The target is RNA polymerase subunit sigma-70 from Pseudomonadota.

Target sequence: MTLRKAKTELTDDAHIRLQAAIPALRRYARVLTRDPSQADDLVQDCLERALTRLHQVRGQSDLRAWLFTIAHRLNVNHWRRFRRVVSWGETTPPEPLQEAGQIPHLEWQEVVHAFGRLSDDHRQIMMLVGVEGLQYGVVAEILDLPIGTVMSRLSRARAALHSLVEHEERPTLRRVK

Starting minibinder sequence: DFERRYEAVERRLKEARRRLRERDDDDDEEEVFLFYAIIYYDVKLFYMEREYERRRRRRRRRR

Modelled complex:
């Protein structure tokens, strides 16, 4: 195999894996920026940097962690200075899928609102571990944090979300009692 | 029983993650639903496990 053919074959595989990670990158960008337009800009910036470095990625079947690291760094340097404060209820996700899931409408609406009220750090950790299922060590590398900080922050984020959701449900039921 | 209920929620979480990653249409509504469903199940599993640990410790401290 010639050097040129080996390089071309690796680059093609990396483009396929990059494209497969774009939906996850968009979700992460939306969590980081809290704004769809800024999220699209962050995704574009992240992909531009990733494309110039694609041949440096070796043997990875999943490029999500690599892209999240780039997006995190860009967000810290470029996007966190302009933070849109979104009141819960102003940016409400669509709700036509309630019948498809096994989660009652009120509970998932409460989760949506509670997630929006989490701190930026808590939203990030919940997304990376909870939604994307990344291992703690991988998340620690993405966020440039000690793994113990990742674990404690995750525990606090889950507690904060649960408290917000349970409080919404319990005050209604407890008043009757 | 706890183990059966925990495994049911865990199965729903894994299925929601699989659906989120395997989506091949542009249904943003389904994507948003799956995202928050995963968050809901993740937190629910976290608290089910803590509740089980608290009950286990109380039983072991009996007399």
């Amino acid at each position: 195999m010639t050097l040129r053919k080996a390089k071309t074959e690796l680059t093609d595989d990396a483009h396929i894996r990059l494209q497969a990670a774009i939906p996850a990158l968009r979700r992460y960008a939306r969590v980081l920026t809290r704004d769809p337009s800024q999220a699209d800009d962050l995704v574009q910036d992240c992909l531009e940097r990733a494309l110039t470095r694609l041949h440096q990625v070796r043997g990875q079947s999943d490029l999500r962690a690599w892209l999240f690291t780039i997006a995190h760094r860009l967000n810290v340097n470029h996007w966190r200075r302009f933070r849109r404060v979104v009141s819960w209820g102003e940016t409400t996700p669509p709700e036509p899928l309630q019948e498809a899931g096994q989660i009652p409408h009120l509970e998932w609406q409460e989760v949506v609102h509670a997630f929006g009220r989490l701190s930026d750090d808590h939203r990030q950790i919940m997304m990376l571990v909870g939604v994307e299922g990344l291992q703690y060590g991988v998340v620690a590398e993405i966020l440039d944090l000690p793994i113990g900080t990742v674990m404690s922050r995750l525990s606090r984020a889950r507690a904060a979300l649960h408290s917000l959701v349970e409080h919404e449900e319990r005050p209604t039921l407890r008043r009757v009692k | 029983d706890f183990e059966r209920r925990y495994e049911a929620v865990e199965r729903r979480l894994k299925e929601a993650r699989r659906r989120l990653r395997e989506r091949d249409d542009d249904d943003d509504e389904e994507e948003v639903f799956l995202f928050y469903a995963i968050i809901y199940y993740d937190v629910k599993l976290f608290y089910m496990e803590r509740e089980y640990e608290r009950r286990r410790r109380r039983r072991r401290r009996r007399r």

All structures and outcomes here are computed, and none is confirmed by experiment.

## Candidate 1

Is a binder with D28E, F33L and V43A worth pursuing?

Prediction: Yes, it is expected to bind better than the start and becomes the working design. All three swaps lie in helix 2. The longer E28 gains a salt bridge to target R30. L33 keeps target W108 while trading L97 and G101 for P104, and the smaller A43 keeps target L161 but no longer reaches R158 and H162. No single swap can take the credit.

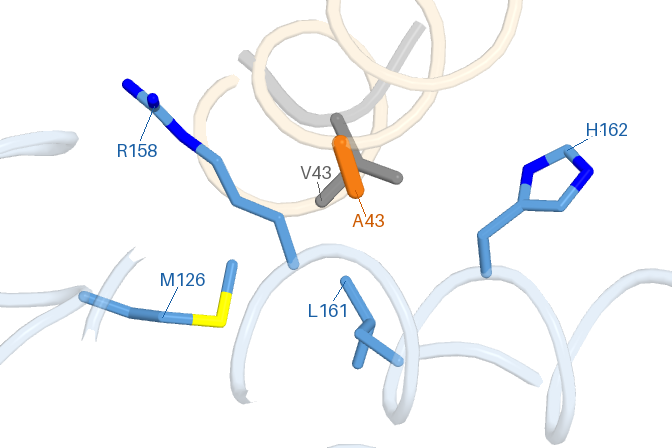
V43A beside target R158, L161 and H162, with the old side chain gray, the new one orange and target residues blue. The close-ups each come from a single predicted structure, whose polar contacts are dashed; the text goes by what most predictions agree on, which may be fewer bonds.

## Candidate 2

What's the verdict on R17F, R19Q and E29D?

Prediction: Unfavourable, with far weaker modelled binding. In helix 1, R17 hydrogen-bonds to the backbone of target G130, whereas F17 rests against target V131. Binder positions 19 and 29 have no stable partner either way. The binder also loses contacts with target R27 and R30, which may contribute to the drop.

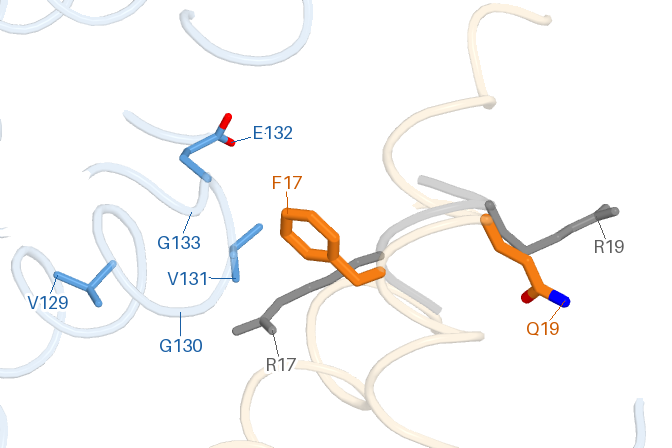
R17F and R19Q, shown with target G130 and V131.

## Candidate 3

Do R19Q, E29D and E30R cost us anything in binding?

Prediction: No cost; computed binding holds, and the working design stays. None of the original residues steadily touches the target, and of their replacements only D29 grazes target Q102. Lying outside the main interface probably makes these positions tolerant.

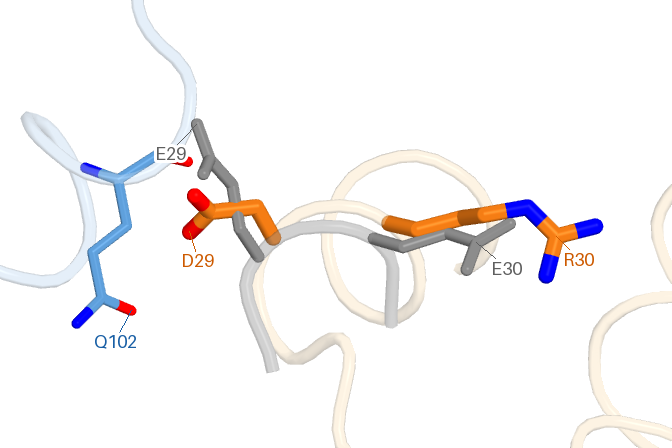
E29D and E30R, shown with target Q102.

## Candidate 4

Should R21E, E31S and I38F be considered a downgrade?

Prediction: Yes, a large one, with no reliable placement on the target. R21E removes a positive charge near target R64, which looks helpful on paper. However, E31S removes the acid that pairs with target R27, and I38F puts a bulky ring where isoleucine meets target V131. Crowding there is one possible cause.

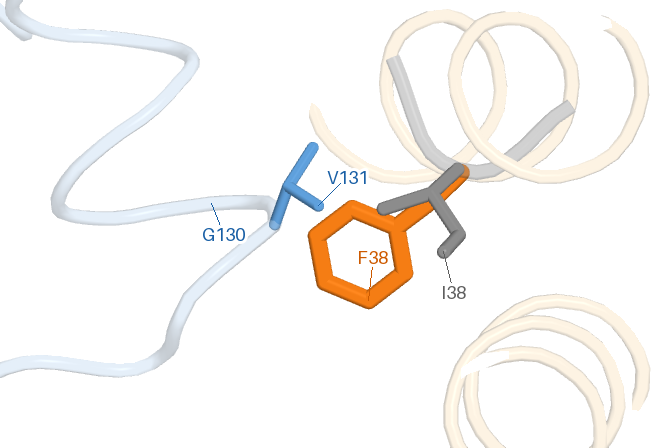
I38F beside target G130 and V131.

## Candidate 5

Do D42Y, Y47Q and R50E do anything to binding at all?

Prediction: Yes, they are expected to weaken it. Binder D42 forms a salt bridge with target R158; Y42 instead lies against target M126, G130, L154 and R158, with a backbone hydrogen bond to the last. Binder Q47 still meets target H162, and position 50 stays unengaged. Tyrosine touches more residues, but the site may prefer a smaller polar group.

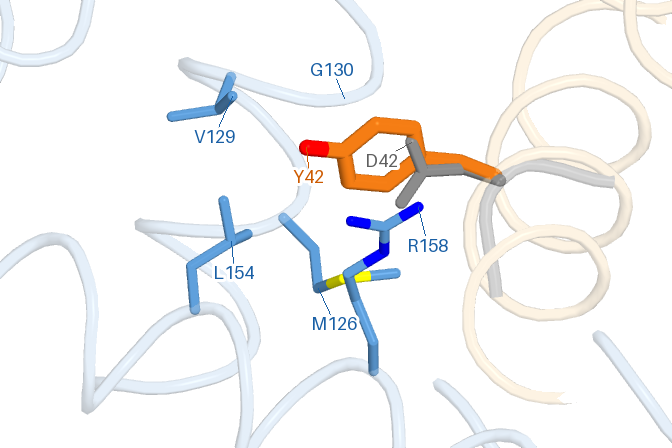
D42Y among target M126, G130, L154 and R158.

## Candidate 6

Does the candidate with E29G, Y40I and R50M hold the target more tightly?

Prediction: Seemingly not; its modelled grip loosens greatly and the binder shifts. Binder Y40 spans target W108, V111 and V165, while I40 reaches only V111. Binder positions 29 and 50 have no steady contacts before or after. Losing the broad ring is a likely cause, though glycine may also destabilise helix 2.

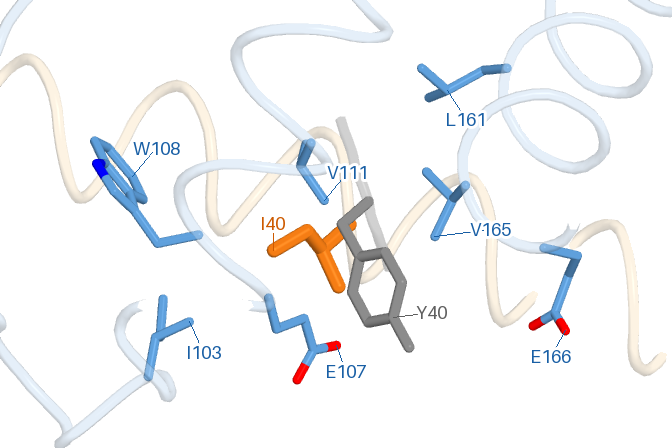
Y40I with target W108, V111 and V165.

## Candidate 7

Is the combination of R17T, R21Y and I39E worth pursuing?

Prediction: No, it is expected to bind far worse and has no dependable pose. Binder I39 sits among target V111, F115, M126, V131 and L161, and burying a charge in that oily pocket is probably costly. The other swaps remove the arginines bonded to target G130 and lying near target R64, so the blame may be shared.

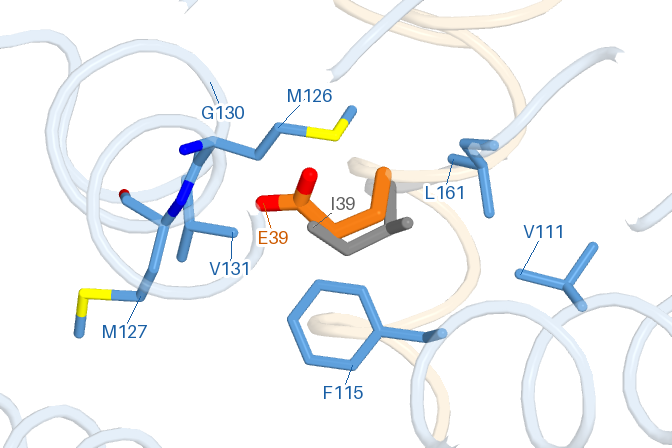
I39E among target V111, F115, M126, V131 and L161.

## Candidate 8

What's the verdict on R17F, Y36I and Y47V?

Prediction: Unfavourable, with much weaker computed binding and an uncertain placement. In the working design, R17 bonds to target G130, Y36 covers target V111, V112 and F115, and Y47 meets target H162. Isoleucine may be too short to cover the hydrophobic patch under Y36, though its effect is not isolated.

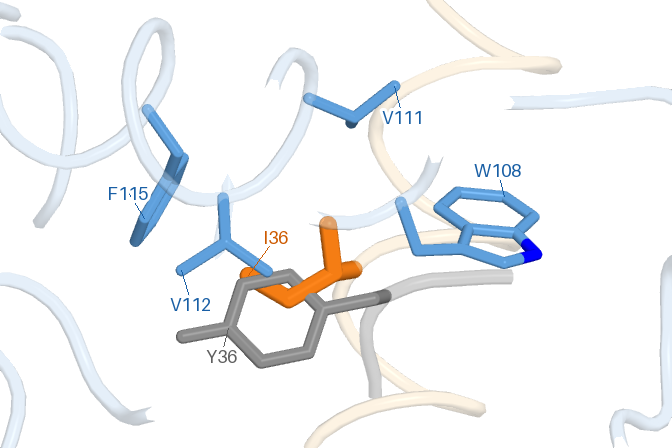
Y36I facing target V111, V112 and F115.

## Candidate 9

Do E31A, F35S and Y47V cost us anything in binding?

Prediction: No, modelled binding improves, and this becomes the working design. A31 gives up the salt bridge to target R27, S35 keeps target V131 but loses F115 and M127, and V47 still meets target H162. These local losses do not explain the gain. The binder shifts, however, bringing its R12 against target H105 and its E28 into a salt bridge with target R26, so the smaller side chains may together allow a better seating.

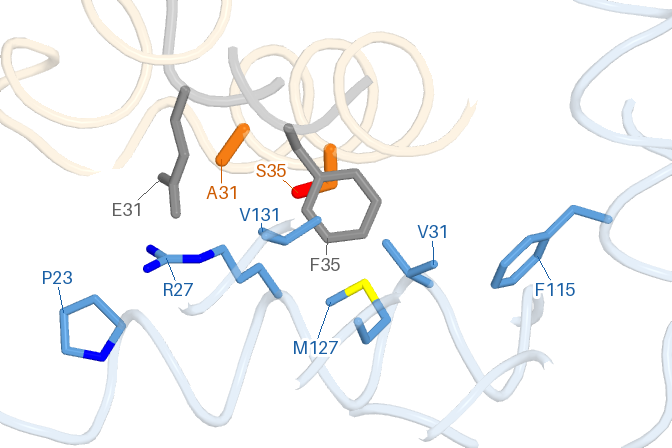
F35S and E31A with target R27, F115, M127 and V131.

## Candidate 10

Are L33A, L34A and Y41V a downgrade from the new working design?

Prediction: Yes, a steep one. A33 keeps target W108 but loses L97, A34 gives up a faint contact with target I103, and V41 no longer reaches target L106. Shortening these side chains together probably removes too much hydrophobic cover from this target loop.

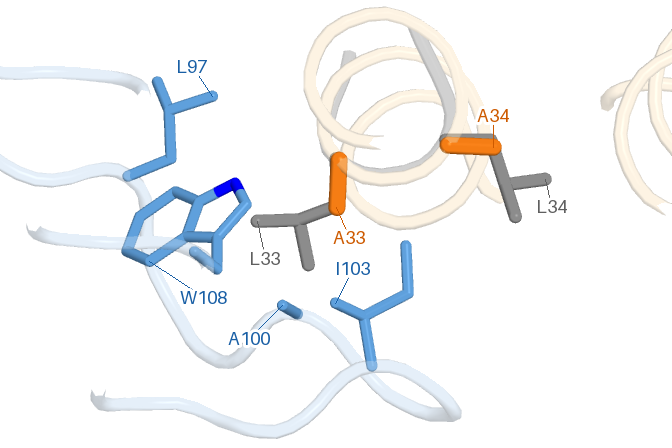
L33A and L34A near target L97, I103 and W108.

## Candidate 11

Do F2Y, E29D and E30R do anything to binding at all?

Prediction: Not really; the computed effect is neutral, and they are not kept. Binder positions 2 and 30 stay clear of the target. D29 preserves the salt bridge that E29 now makes with target R30, suggesting that either acid will serve.

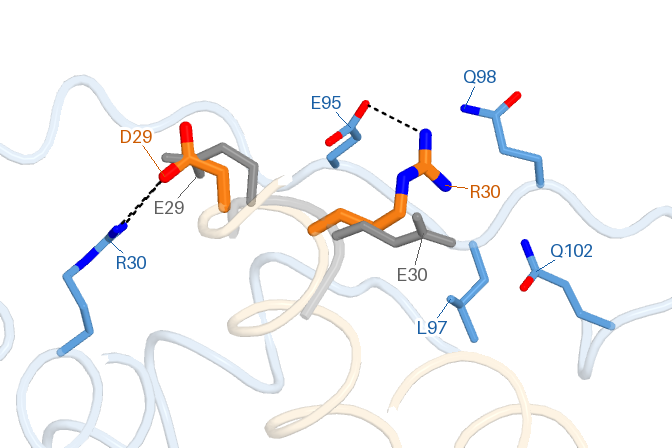
Binder swaps E29D and E30R, shown with target R30, L97 and Q102.

## Candidate 12

Does the candidate with R12I, E30R and D42Q hold the target more tightly?

Prediction: Seemingly not; its modelled grip stays similar, so the working design stands. Binder position 12 moves from target H105 to I103 and P104, while binder position 30 remains free. Q42 replaces the salt bridge to target R158 with hydrogen bonds to that arginine and the target G130 backbone, which plausibly make up for the lost charge.

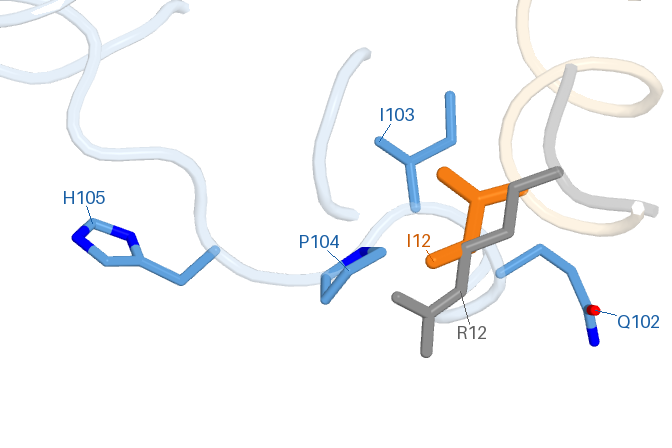
R12I beside target I103, P104 and H105.

## Candidate 13

Is a binder with R12I, R17F and D42Q worth pursuing?

Prediction: Not for binding, which is expected to stay about the same. The binder shifts, but I12 and Q42 make the same contacts as in candidate 12. F17 again exchanges the hydrogen bond to target G130 for contact with V131. R17F is tolerated here, so the drop in candidate 2 seems to depend on the surrounding sequence.

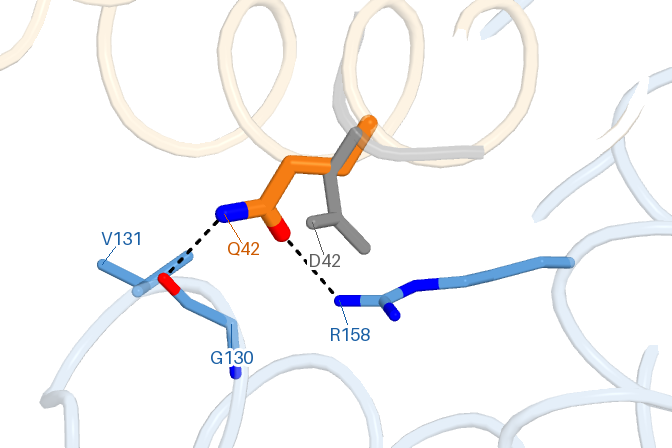
D42Q with target G130 and R158.

## Candidate 14

What's the verdict on R17E, R19P and L20N?

Prediction: Unfavourable, with far weaker modelled binding and no trustworthy pose. Before the swaps, R17 bonds to target G130, R19 brushes target Q102 and I103, and L20 leans on target R27. Proline may disrupt helix 1, while the flanking swaps remove a hydrogen-bond donor and a hydrophobic contact.

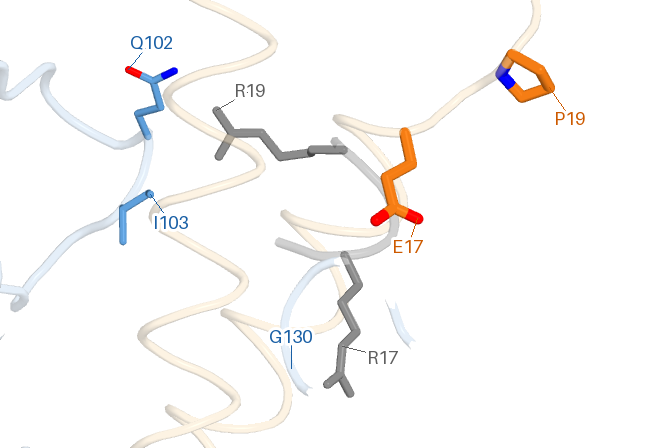
R17E and R19P laid onto the working design's pose, with target Q102, I103 and G130.

## Candidate 15

Do R17S, A37G and F46L cost us anything in binding?

Prediction: Yes, computed binding falls. S17 loses the hydrogen bond to target G130, and G37 loses alanine's contacts with target I103 and W108. L46 keeps phenylalanine's partners, target S155 and R158. The first two swaps are thus likelier causes, especially as glycine also tends to loosen a helix.

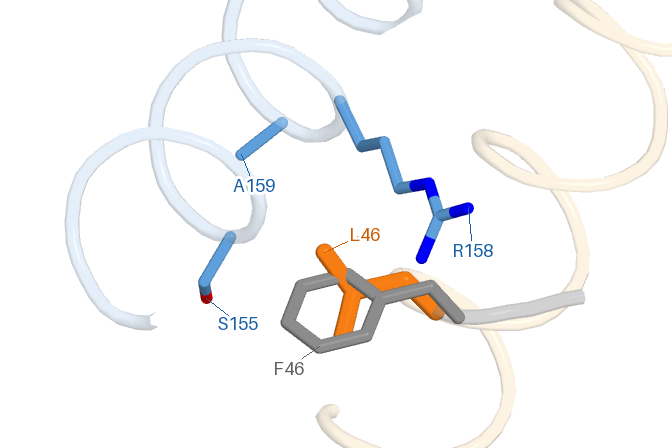
F46L against target S155 and R158.

## Candidate 16

Should E28Q, I38K and K44Q count as a downgrade?

Prediction: Yes, a severe one, leaving the binder's position unresolved. Neutral Q28 cannot keep the salt bridges to target R26 and R30, K38 puts a charge where isoleucine meets target V131, and Q44 replaces a lysine resting on target H162. Each could contribute, though together with candidate 4 this hints that position 38 is sensitive.

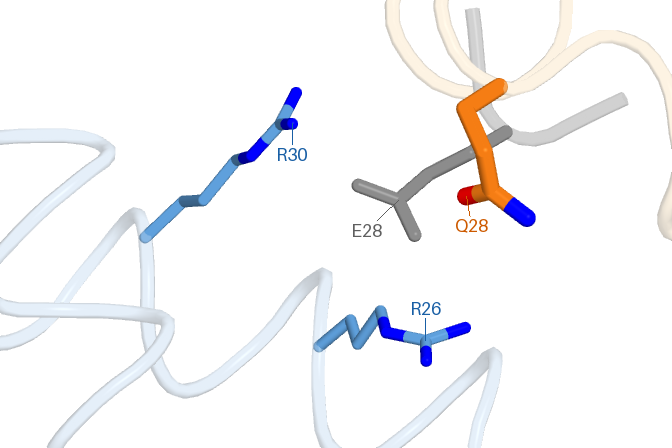
E28Q beside target R26 and R30.

## Candidate 17

Do E28D, L33F and S35F do anything to binding at all?

Prediction: Not really; these returns to starting residues are computed as neutral and are not kept. D28 loses target R26 and R30, but the binder shifts and its D26 takes over both salt bridges. F33 keeps target W108 without L97, while F35 adds target R27, V31, F115 and M127 to its V131 contact. Gains and losses may cancel.

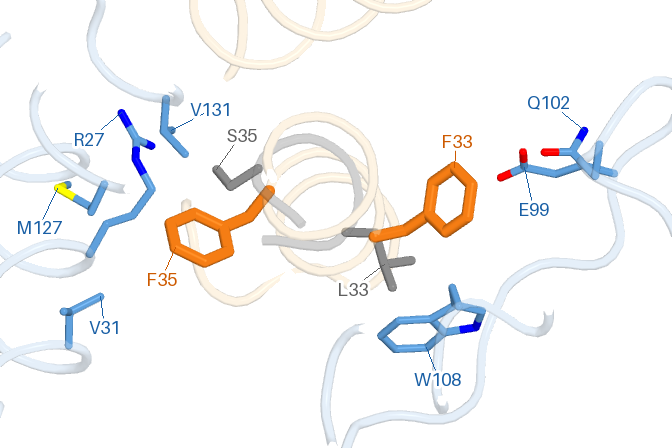
S35F and L33F with target R27, V31, W108, M127 and V131.

## Candidate 18

Does the candidate with L20M, L33M and A43L hold the target more tightly?

Prediction: Seemingly not; its modelled grip loosens. M20 keeps target R27, while M33 retains target W108 but loses L97. Binder position 43 moves from target R158 to L161 and H162. The binder shifts and its E28 loses the salt bridge to target R26, perhaps because the bulkier L43 displaces helix 2.

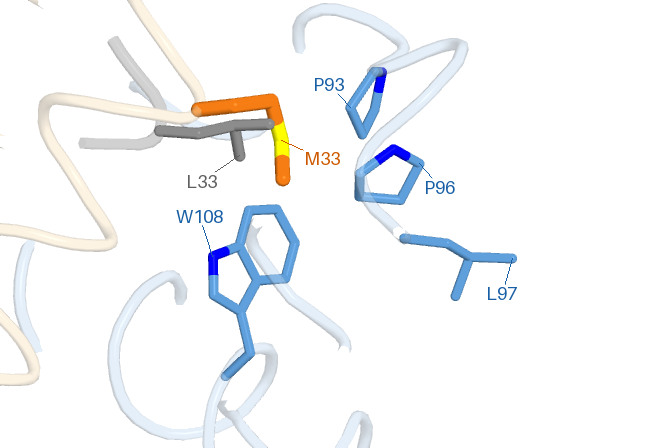
L33M near target L97 and W108.

## Candidate 19

Is the combination of I39E, V47L and R50N worth pursuing?

Prediction: No, it is expected to bind far worse, and no credible complex emerges. In the working design, I39 nestles among target F115, M126, M127 and V131, V47 meets target H162, and R50 hydrogen-bonds to target S155. As in candidate 7, an acid in the hydrophobic pocket is the leading suspect.

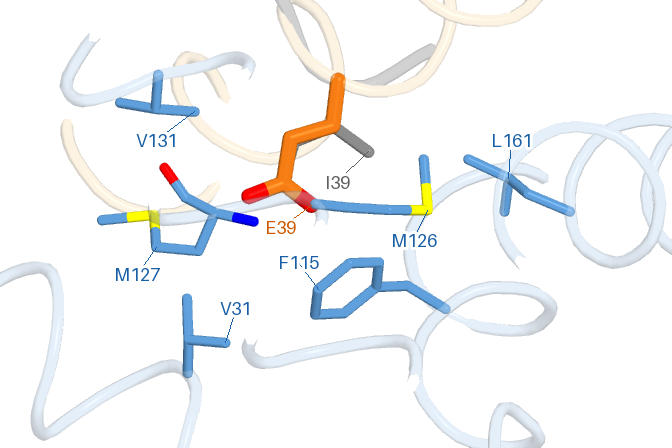
I39E among target F115, M126, M127 and V131.

## The resulting design

The best design overall is candidate 9, which carries D28E, E31A, F33L, F35S, V43A and Y47V. It is predicted to bind better than the start, with a confidently modelled interface.

Final sequence: DFERRYEAVERRLKEARRRLRERDDDDEEEAVLLSYAIIYYDAKLFVMEREYERRRRRRRRRR

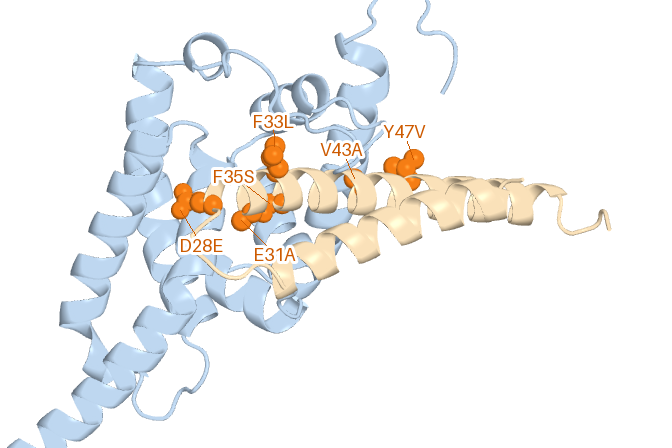
The final complex, with the target pale blue, the binder pale orange and side chains that differ from the start as orange spheres.

## What this target wants

Because the swaps come in groups, preferences at single positions are inferences. The predictions favour a hydrophobic face on binder helix 2: I39 in the pocket around target F115 and M126, I38 against target V131, and aromatic Y36 and Y40 around target V111. Binder L33, A37 and Y41 extend this face over target L97, I103, L106 and W108. A small side chain seems to suit position 43, while position 35 can accommodate serine or phenylalanine.

Around this core, the predictions favour acids near binder positions 28 and 29 to meet target R26 and R30, and aspartate or glutamine at 42 to meet target R158. Binder positions 2 and 30 tolerate the changes tried.

The predictions argue against charge at binder positions 38 and 39, extra bulk at 38, 42 and 43, trimming the large hydrophobic residues at 33, 36, 40 and 41, and placing glycine or proline within the helices.